# A minibinder against an Aerococcus SseB N-terminal domain protein

The starting design was a 63-residue minibinder directed at an SseB protein N-terminal domain-containing protein from Aerococcus. All structures and binding outcomes described here came from computational prediction, not from measurement.

Target sequence: MLYFMERKGGLLMTKDIEAVIDRYKEEKTGANTLALLQAVQKSQFQVLLAKDQDGARAGEQERLITVKSPDALTYLAVFTPRGLEAVLADLGPLNTKDLAYADLAAMFMDEKDNPQLAGFMINNNTDHIKFTRELIQKIART

Starting binder: MSLEEYVELVVERAKRYAEEDGLEVKGVNVKVRPLDESGSRARVSLILSTDEVVFLFFYEWER

In silico complex, binder last:
């Protein structure tokens, strides 16, 4: 009975992640880095979906939107509520999907899965927080 | 440079980015959002489709 009631109290964790990101960007100390890593692991993010509406075929397949970083590698774009609001202001309405960190991490654990992606990037339009495949795998081993 | 000329420039730049990775560009969707009432600044956003991934690019134009 009491077991499932605990989940109701955690609905504001996404606001916590944005404050943690801000603090990390202001000062990249070891403590702030650790807080960022821990907060990301407890967070959900939204990904953008693009439909192939410019093609001749009106396929229902939706494709995940990615970004190329200055390191020449490609990352899955993921967003906090603040980042999503900003990016949709530029792009207009797009479908989104919520993914928890566990769902995102699973995409990068097997080297043959998503080999074109180097990891995910949080708020590529503002914060550029990268979670590389190597980092994700390291987190999973600890 | 005019906004139209800038859009053409950044579209070509984005296509080259994808082609340098060996990807085939399938299409591009361009969104232009004014950033002021005078029309002197605009956000240019691209959704660039390739054979493997879909890229998102952001640029800002200013007269």
């Amino acid at each position: 009975m009491l077991y499932f009631m605990e989940r109701k109290g955690g609905l504001l964790m996404t606001k916590d992640i944005e404050a943690v990101i801000d603090r990390y960007k202001e000062e990249k100390t070891g403590a702030n880095t650790l807080a960022l890593l821990q907060a990301v692991q407890k967070s959900q993010f939204q990904v953008l979906l693009a439909k192939d509406q410019d093609g001749a075929r009106a396929g229902e397949q939706e494709r995940l939107i990615t970004v190329k970083s200055p390191d020449a590698l490609t990352y899955l774009a993921v967003f906090t509520p603040r980042g999503l609001e900003a990016v949709l202001a530029d792009l207009g309405p797009l479908n989104t999907k919520d993914l928890a960190y566990a769902d995102l991490a699973a995409m990068f654990m097997d080297e043959k899965d998503n080999p074109q992606l180097a990891g995910f990037m949080i708020n590529n339009n503002t914060d550029h927080i990268k979670f590389t495949r190597e980092l994700i795998q390291k987190i999973a081993r600890t | 440079m005019s906004l139209e000329e800038y859009v053409e420039l950044v579209v070509e730049r984005a296509k080259r980015y994808a082609e340098e990775d060996g990807l085939e560009v399938k299409g591009v969707n361009v969104k232009v959002r004014p950033l002021d009432e005078s029309g002197s600044r605009a956000r240019v956003s691209l959704i660039l489709s390739t054979d493997e991934v879909v890229f998102l690019f952001f640029y800002e134009w200013e007269r």

The binder's third strand lay alongside a target strand, with Val54 and Leu56 making backbone hydrogen bonds to target Thr66. On one side, binder Tyr17, Asp21 and Phe55 met target Lys68. On the other, binder Arg33 and Arg43 formed salt bridges with Asp90 in a target helix, while binder Phe58 rested against target Val87, Asp90 and Asn125. Each new design was built from, and compared with, the best so far, called the incumbent.

## R43Y and L56R

With R43Y and L56R, predicted affinity decreased sharply. The binder could no longer be placed reliably. Its Arg43 had paired with target Asp90, and its Leu56 had touched target Ile65 and Leu91. Losing a salt bridge or putting charge on that nonpolar patch could each be responsible.

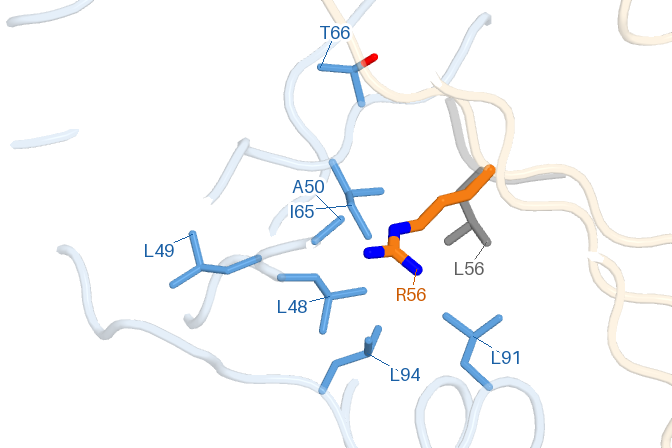
L56R laid onto the earlier pose near target Ile65, Thr66 and Leu91, with the old side chain gray, the new one orange and target residues blue. The close-ups each come from a single predicted structure, whose polar contacts are dashed; the text counts only contacts that most of the models share.

## R33W and F55S

The design carrying R33W and F55S scored far below the incumbent. Its position on the target was uncertain. Tryptophan could not reproduce the salt bridge to target Asp90, and serine offered little of the surface that Phe55 had presented to target Lys68 and Thr74.

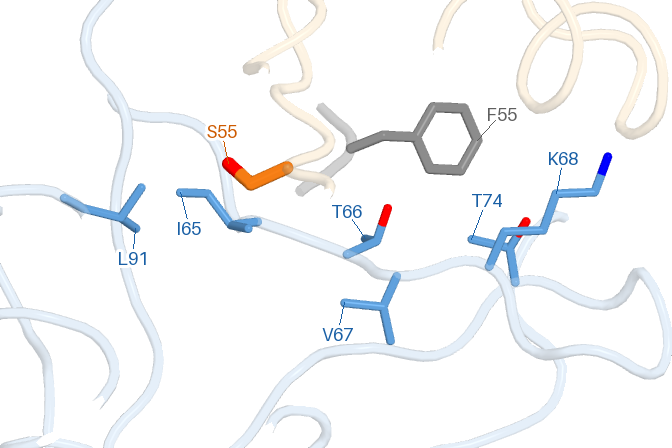
F55S superimposed on the earlier pose beside target Lys68 and Thr74.

## K31R and V54L

Together, K31R and V54L were expected to hurt. Binder Arg31 reached target Leu91 and hydrogen-bonded to its backbone, where lysine had only grazed it. Leu54 kept valine's contacts with target Ala50, Arg63, Ile65 and Thr66. These contacts did not explain the decline.

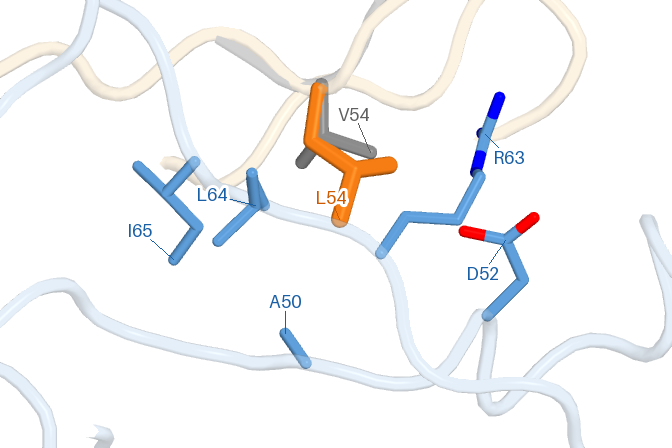
V54L among target Ala50, Arg63 and Ile65.

## S45T and F55K

S45T with F55K was far inferior by the score. No dependable binding mode emerged. Binder Ser45 had only skimmed target Asp90 and Leu91, whereas Phe55 had leaned on target Lys68. A lysine there might repel that like charge, though neither swap was tested alone.

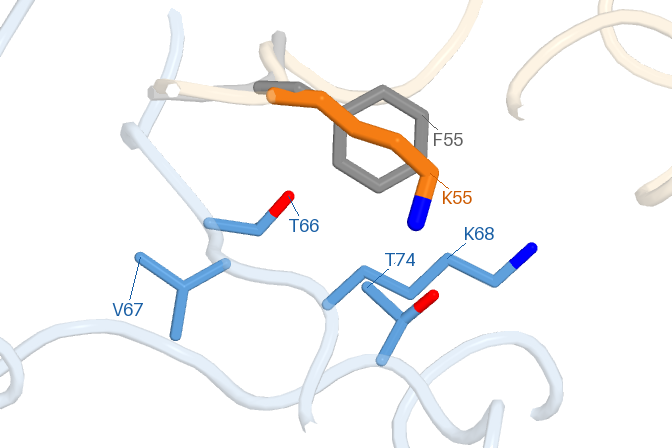
F55K overlaid on the earlier pose near target Lys68 and Thr74.

## N29D and R33E

Predicted affinity fell steeply with N29D and R33E. The arrangement of the complex again became uncertain. Binder Asn29 had made no lasting contact, so the likelier cause was position 33, where an acid replaced a salt-bridge partner of target Asp90.

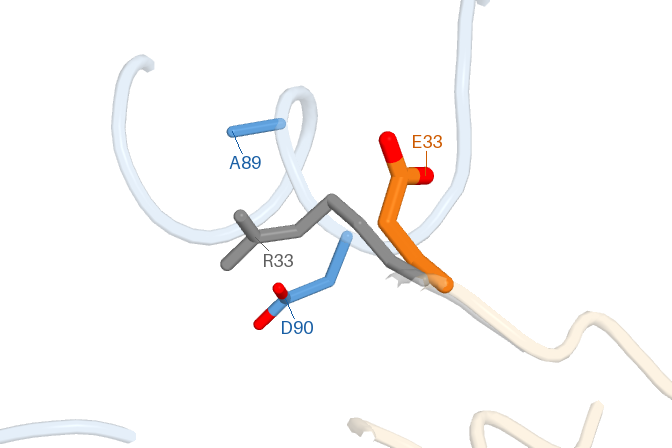
R33E laid onto the earlier pose beside target Ala89 and Asp90.

## D21N

D21N scored below the incumbent. Binder Asp21, in the first helix, had formed a salt bridge with target Lys68. Asparagine, similar in size but neutral, made no persistent contact, and binder Phe55 also lost touch with the lysine. The charge itself appeared to matter.

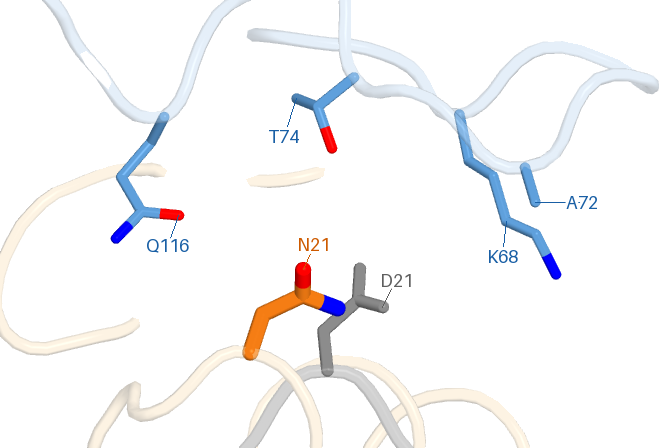
D21N near target Lys68 and Thr74.

## F58Q

F58Q produced a large increase in predicted affinity and became the incumbent. Binder Gln58 exchanged the ring's contacts with target Val87, Asp90 and Asn125 for a hydrogen bond to Asp90. Binder Ile47 also lost target Leu91, and Leu56 lost target Ile65. An amide that can donate a hydrogen bond probably suited the neighboring carboxylate better than a nonpolar ring, despite the lost packing.

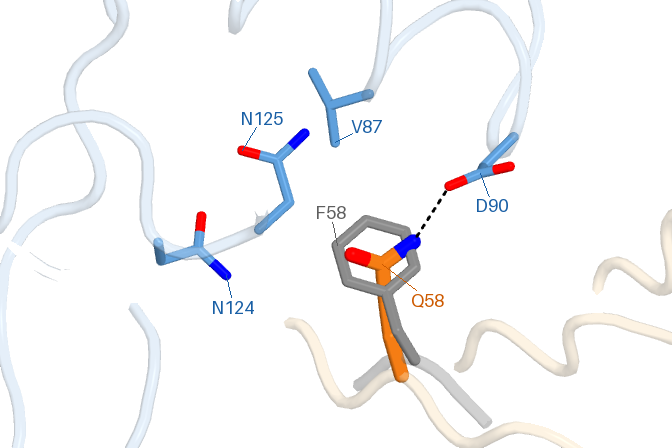
F58Q beside target Val87, Asp90 and Asn125.

## V54Y

V54Y was expected to hurt considerably. In the incumbent, binder Val54 touched target Arg63 and hydrogen-bonded to Thr66. Tyrosine kept these interactions and added target Ala50, Lys51 and Ile65, so the cause was not evident from the contacts. The compact, branched valine may simply have fitted the paired strands better.

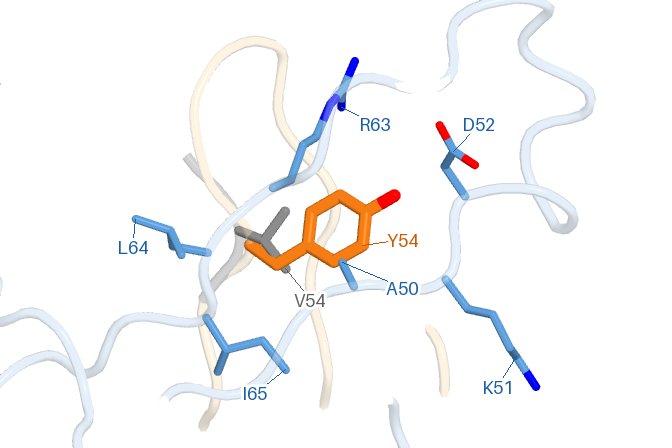
V54Y among target Ala50, Lys51, Arg63 and Ile65.

## R43N and V54Q

The combination of R43N and V54Q scored far below the incumbent. Binder Asn43 still touched target Asp90 but could not form a salt bridge. Gln54 kept the strand pairing and added hydrogen bonds to the backbone of target Ala50 and Arg63. The missing charge or the longer side chain at 54 may have outweighed those bonds.

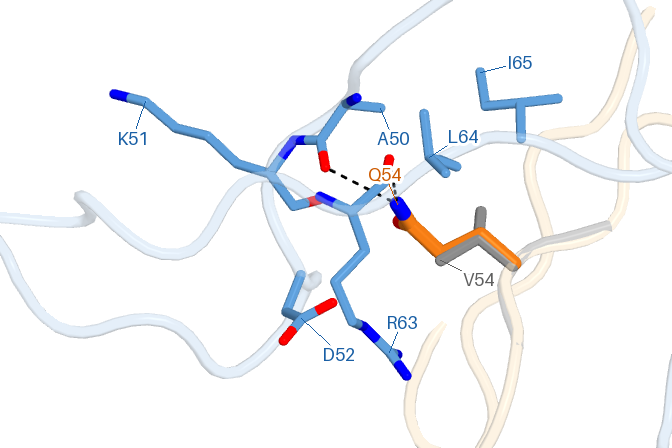
V54Q near target Ala50 and Arg63.

## E52Q

E52Q left predicted affinity essentially unchanged, and the incumbent stayed. This binder loop residue kept its backbone hydrogen bond to target Arg63 but lost its bond to Gln116. Neither that bond nor the negative charge seemed important.

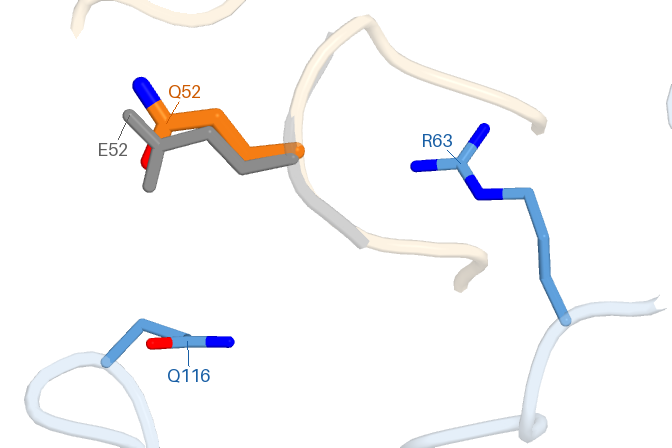
E52Q with target Arg63 and Gln116.

## R43L and S49R

By the score, R43L with S49R was markedly inferior. Binder Leu43 stayed against target Asp90 without a salt bridge. Arg49, replacing a serine that only brushed target Arg63, reached target Asp52 and Gln53 and hydrogen-bonded to the Asp52 backbone. The lost charge pair was a plausible cause, but was not isolated.

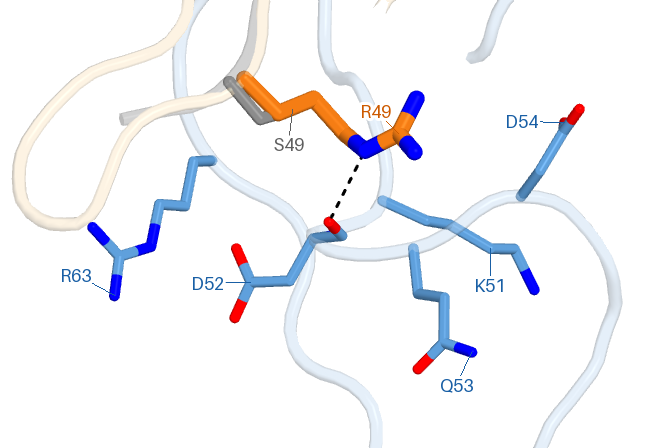
S49R beside target Asp52, Gln53 and Arg63.

## R33Q and F57K

Introducing R33Q and F57K decreased predicted affinity greatly. Binder Gln33 traded the salt bridge to target Asp90 for hydrogen bonds to the backbone of Ala89 and Asp90, possibly a poor exchange. Binder position 57 had no lasting contact before or after, although Phe55 lost target Lys68, so the new lysine may have acted indirectly.

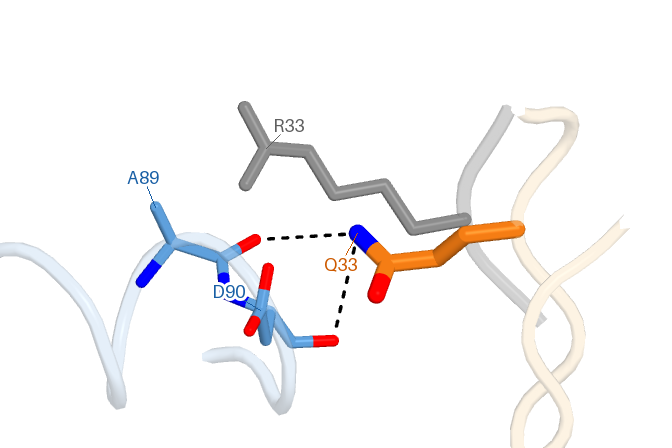
R33Q next to target Ala89 and Asp90.

## S49F and E52K

S49F with E52K scored above the incumbent and replaced it. Binder Phe49 lay against target Ala50, Lys51 and Asp52, covering surface that serine had not reached. Binder Lys52 rested on target Gln116, giving up glutamate's hydrogen bonds, and Ile47 gained target Ile65. The ring's added packing was a reasonable explanation, but the two swaps shared the credit.

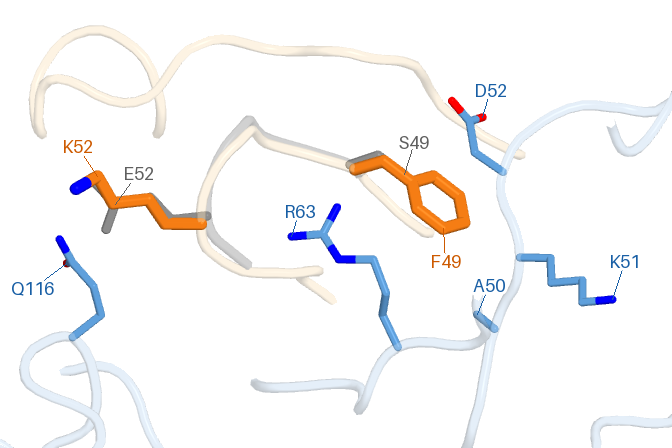
S49F and E52K with target Ala50, Lys51, Asp52 and Gln116.

## V53L

V53L scored about level with the incumbent and was not retained. Leucine touched target Gln116 just as valine had. Binder Lys52 gained a backbone hydrogen bond to target Arg63 while Leu56 lost target Val67, changes that may have offset each other.

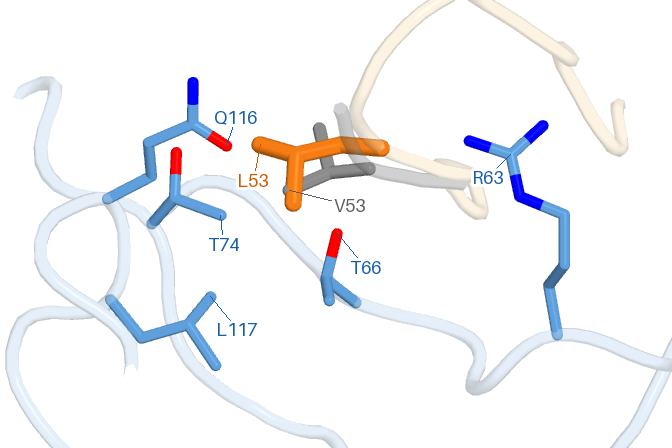
V53L near target Thr66 and Gln116.

## Y17E and F55I

The pair Y17E and F55I was expected to help, and both swaps were carried forward. Binder Tyr17 had by then lost its contact with the target, whereas Glu17 formed a second salt bridge to target Lys68. Ile55 only grazed target Thr66, Val67 and Lys68, losing the ring's packing on Lys68 and Thr74, but binder Phe57 now met the lysine. The added charge pair may have driven the gain, although it was never tested separately.

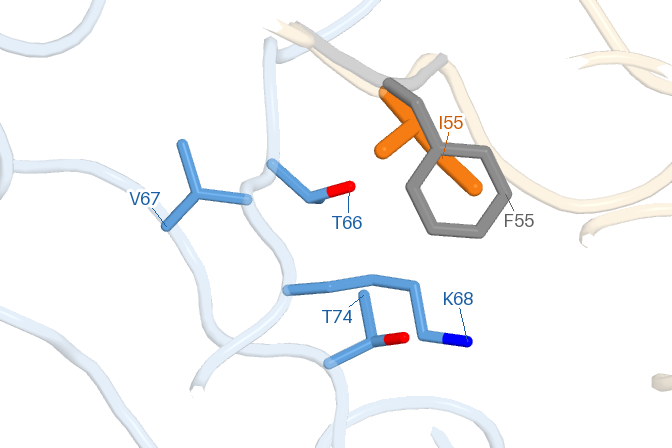
F55I beside target Thr66, Val67, Lys68 and Thr74.

## T50I and V53A

With T50I and V53A, the design fell far below the incumbent by the score. Binder position 50 lost its backbone hydrogen bond to target Arg63, and Ala53 no longer reached target Gln116. Binder Lys52 and Phe57 also lost their contacts. Since isoleucine has the same backbone groups as threonine, the loop region probably shifted.

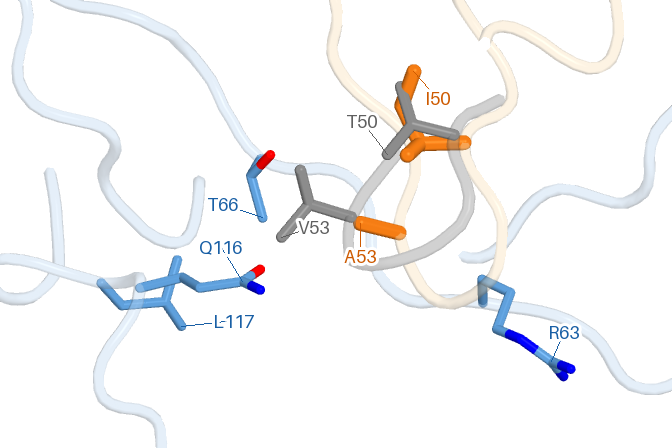
V53A and T50I near target Arg63 and Gln116.

## The final design

The best design carried Y17E, S49F, E52K, F55I and F58Q. It scored far above the starting design, and its interface was predicted with confidence.

Final binder: MSLEEYVELVVERAKREAEEDGLEVKGVNVKVRPLDESGSRARVSLILFTDKVVILFQYEWER

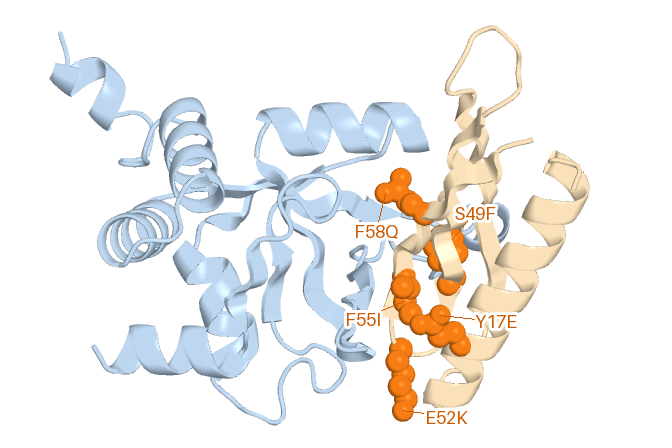
The whole final complex, with the target pale blue, the binder pale orange and side chains changed from the start shown as orange spheres.

## What this target wants from a binder

The predictions favored a strand paired with target Thr66 through binder positions 54 and 56, flanked by complementary charges. Target Asp90 was best met by binder Arg33, Arg43 and the hydrogen-bonding Gln58. Every design that replaced either arginine scored far lower, although each carried a second swap. Target Lys68 favored acids, with Asp21 supported directly and Glu17 as part of a pair.

Between these sites, the predictions favored compact Val54 and nonpolar residues at 55 and 56. Near the binder's loop, they favored Phe49 together with Lys52, Thr50 beside target Arg63, and valine or leucine at 53 to reach target Gln116. Position 52 tolerated acidic, neutral and basic side chains.

The swaps to avoid were those that neutralized or reversed the salt bridges or enlarged position 54. Serine or lysine at 55, arginine at 56, and T50I with V53A were also disfavored, on evidence from paired swaps only. Extra contacts alone were no guarantee of higher predicted affinity.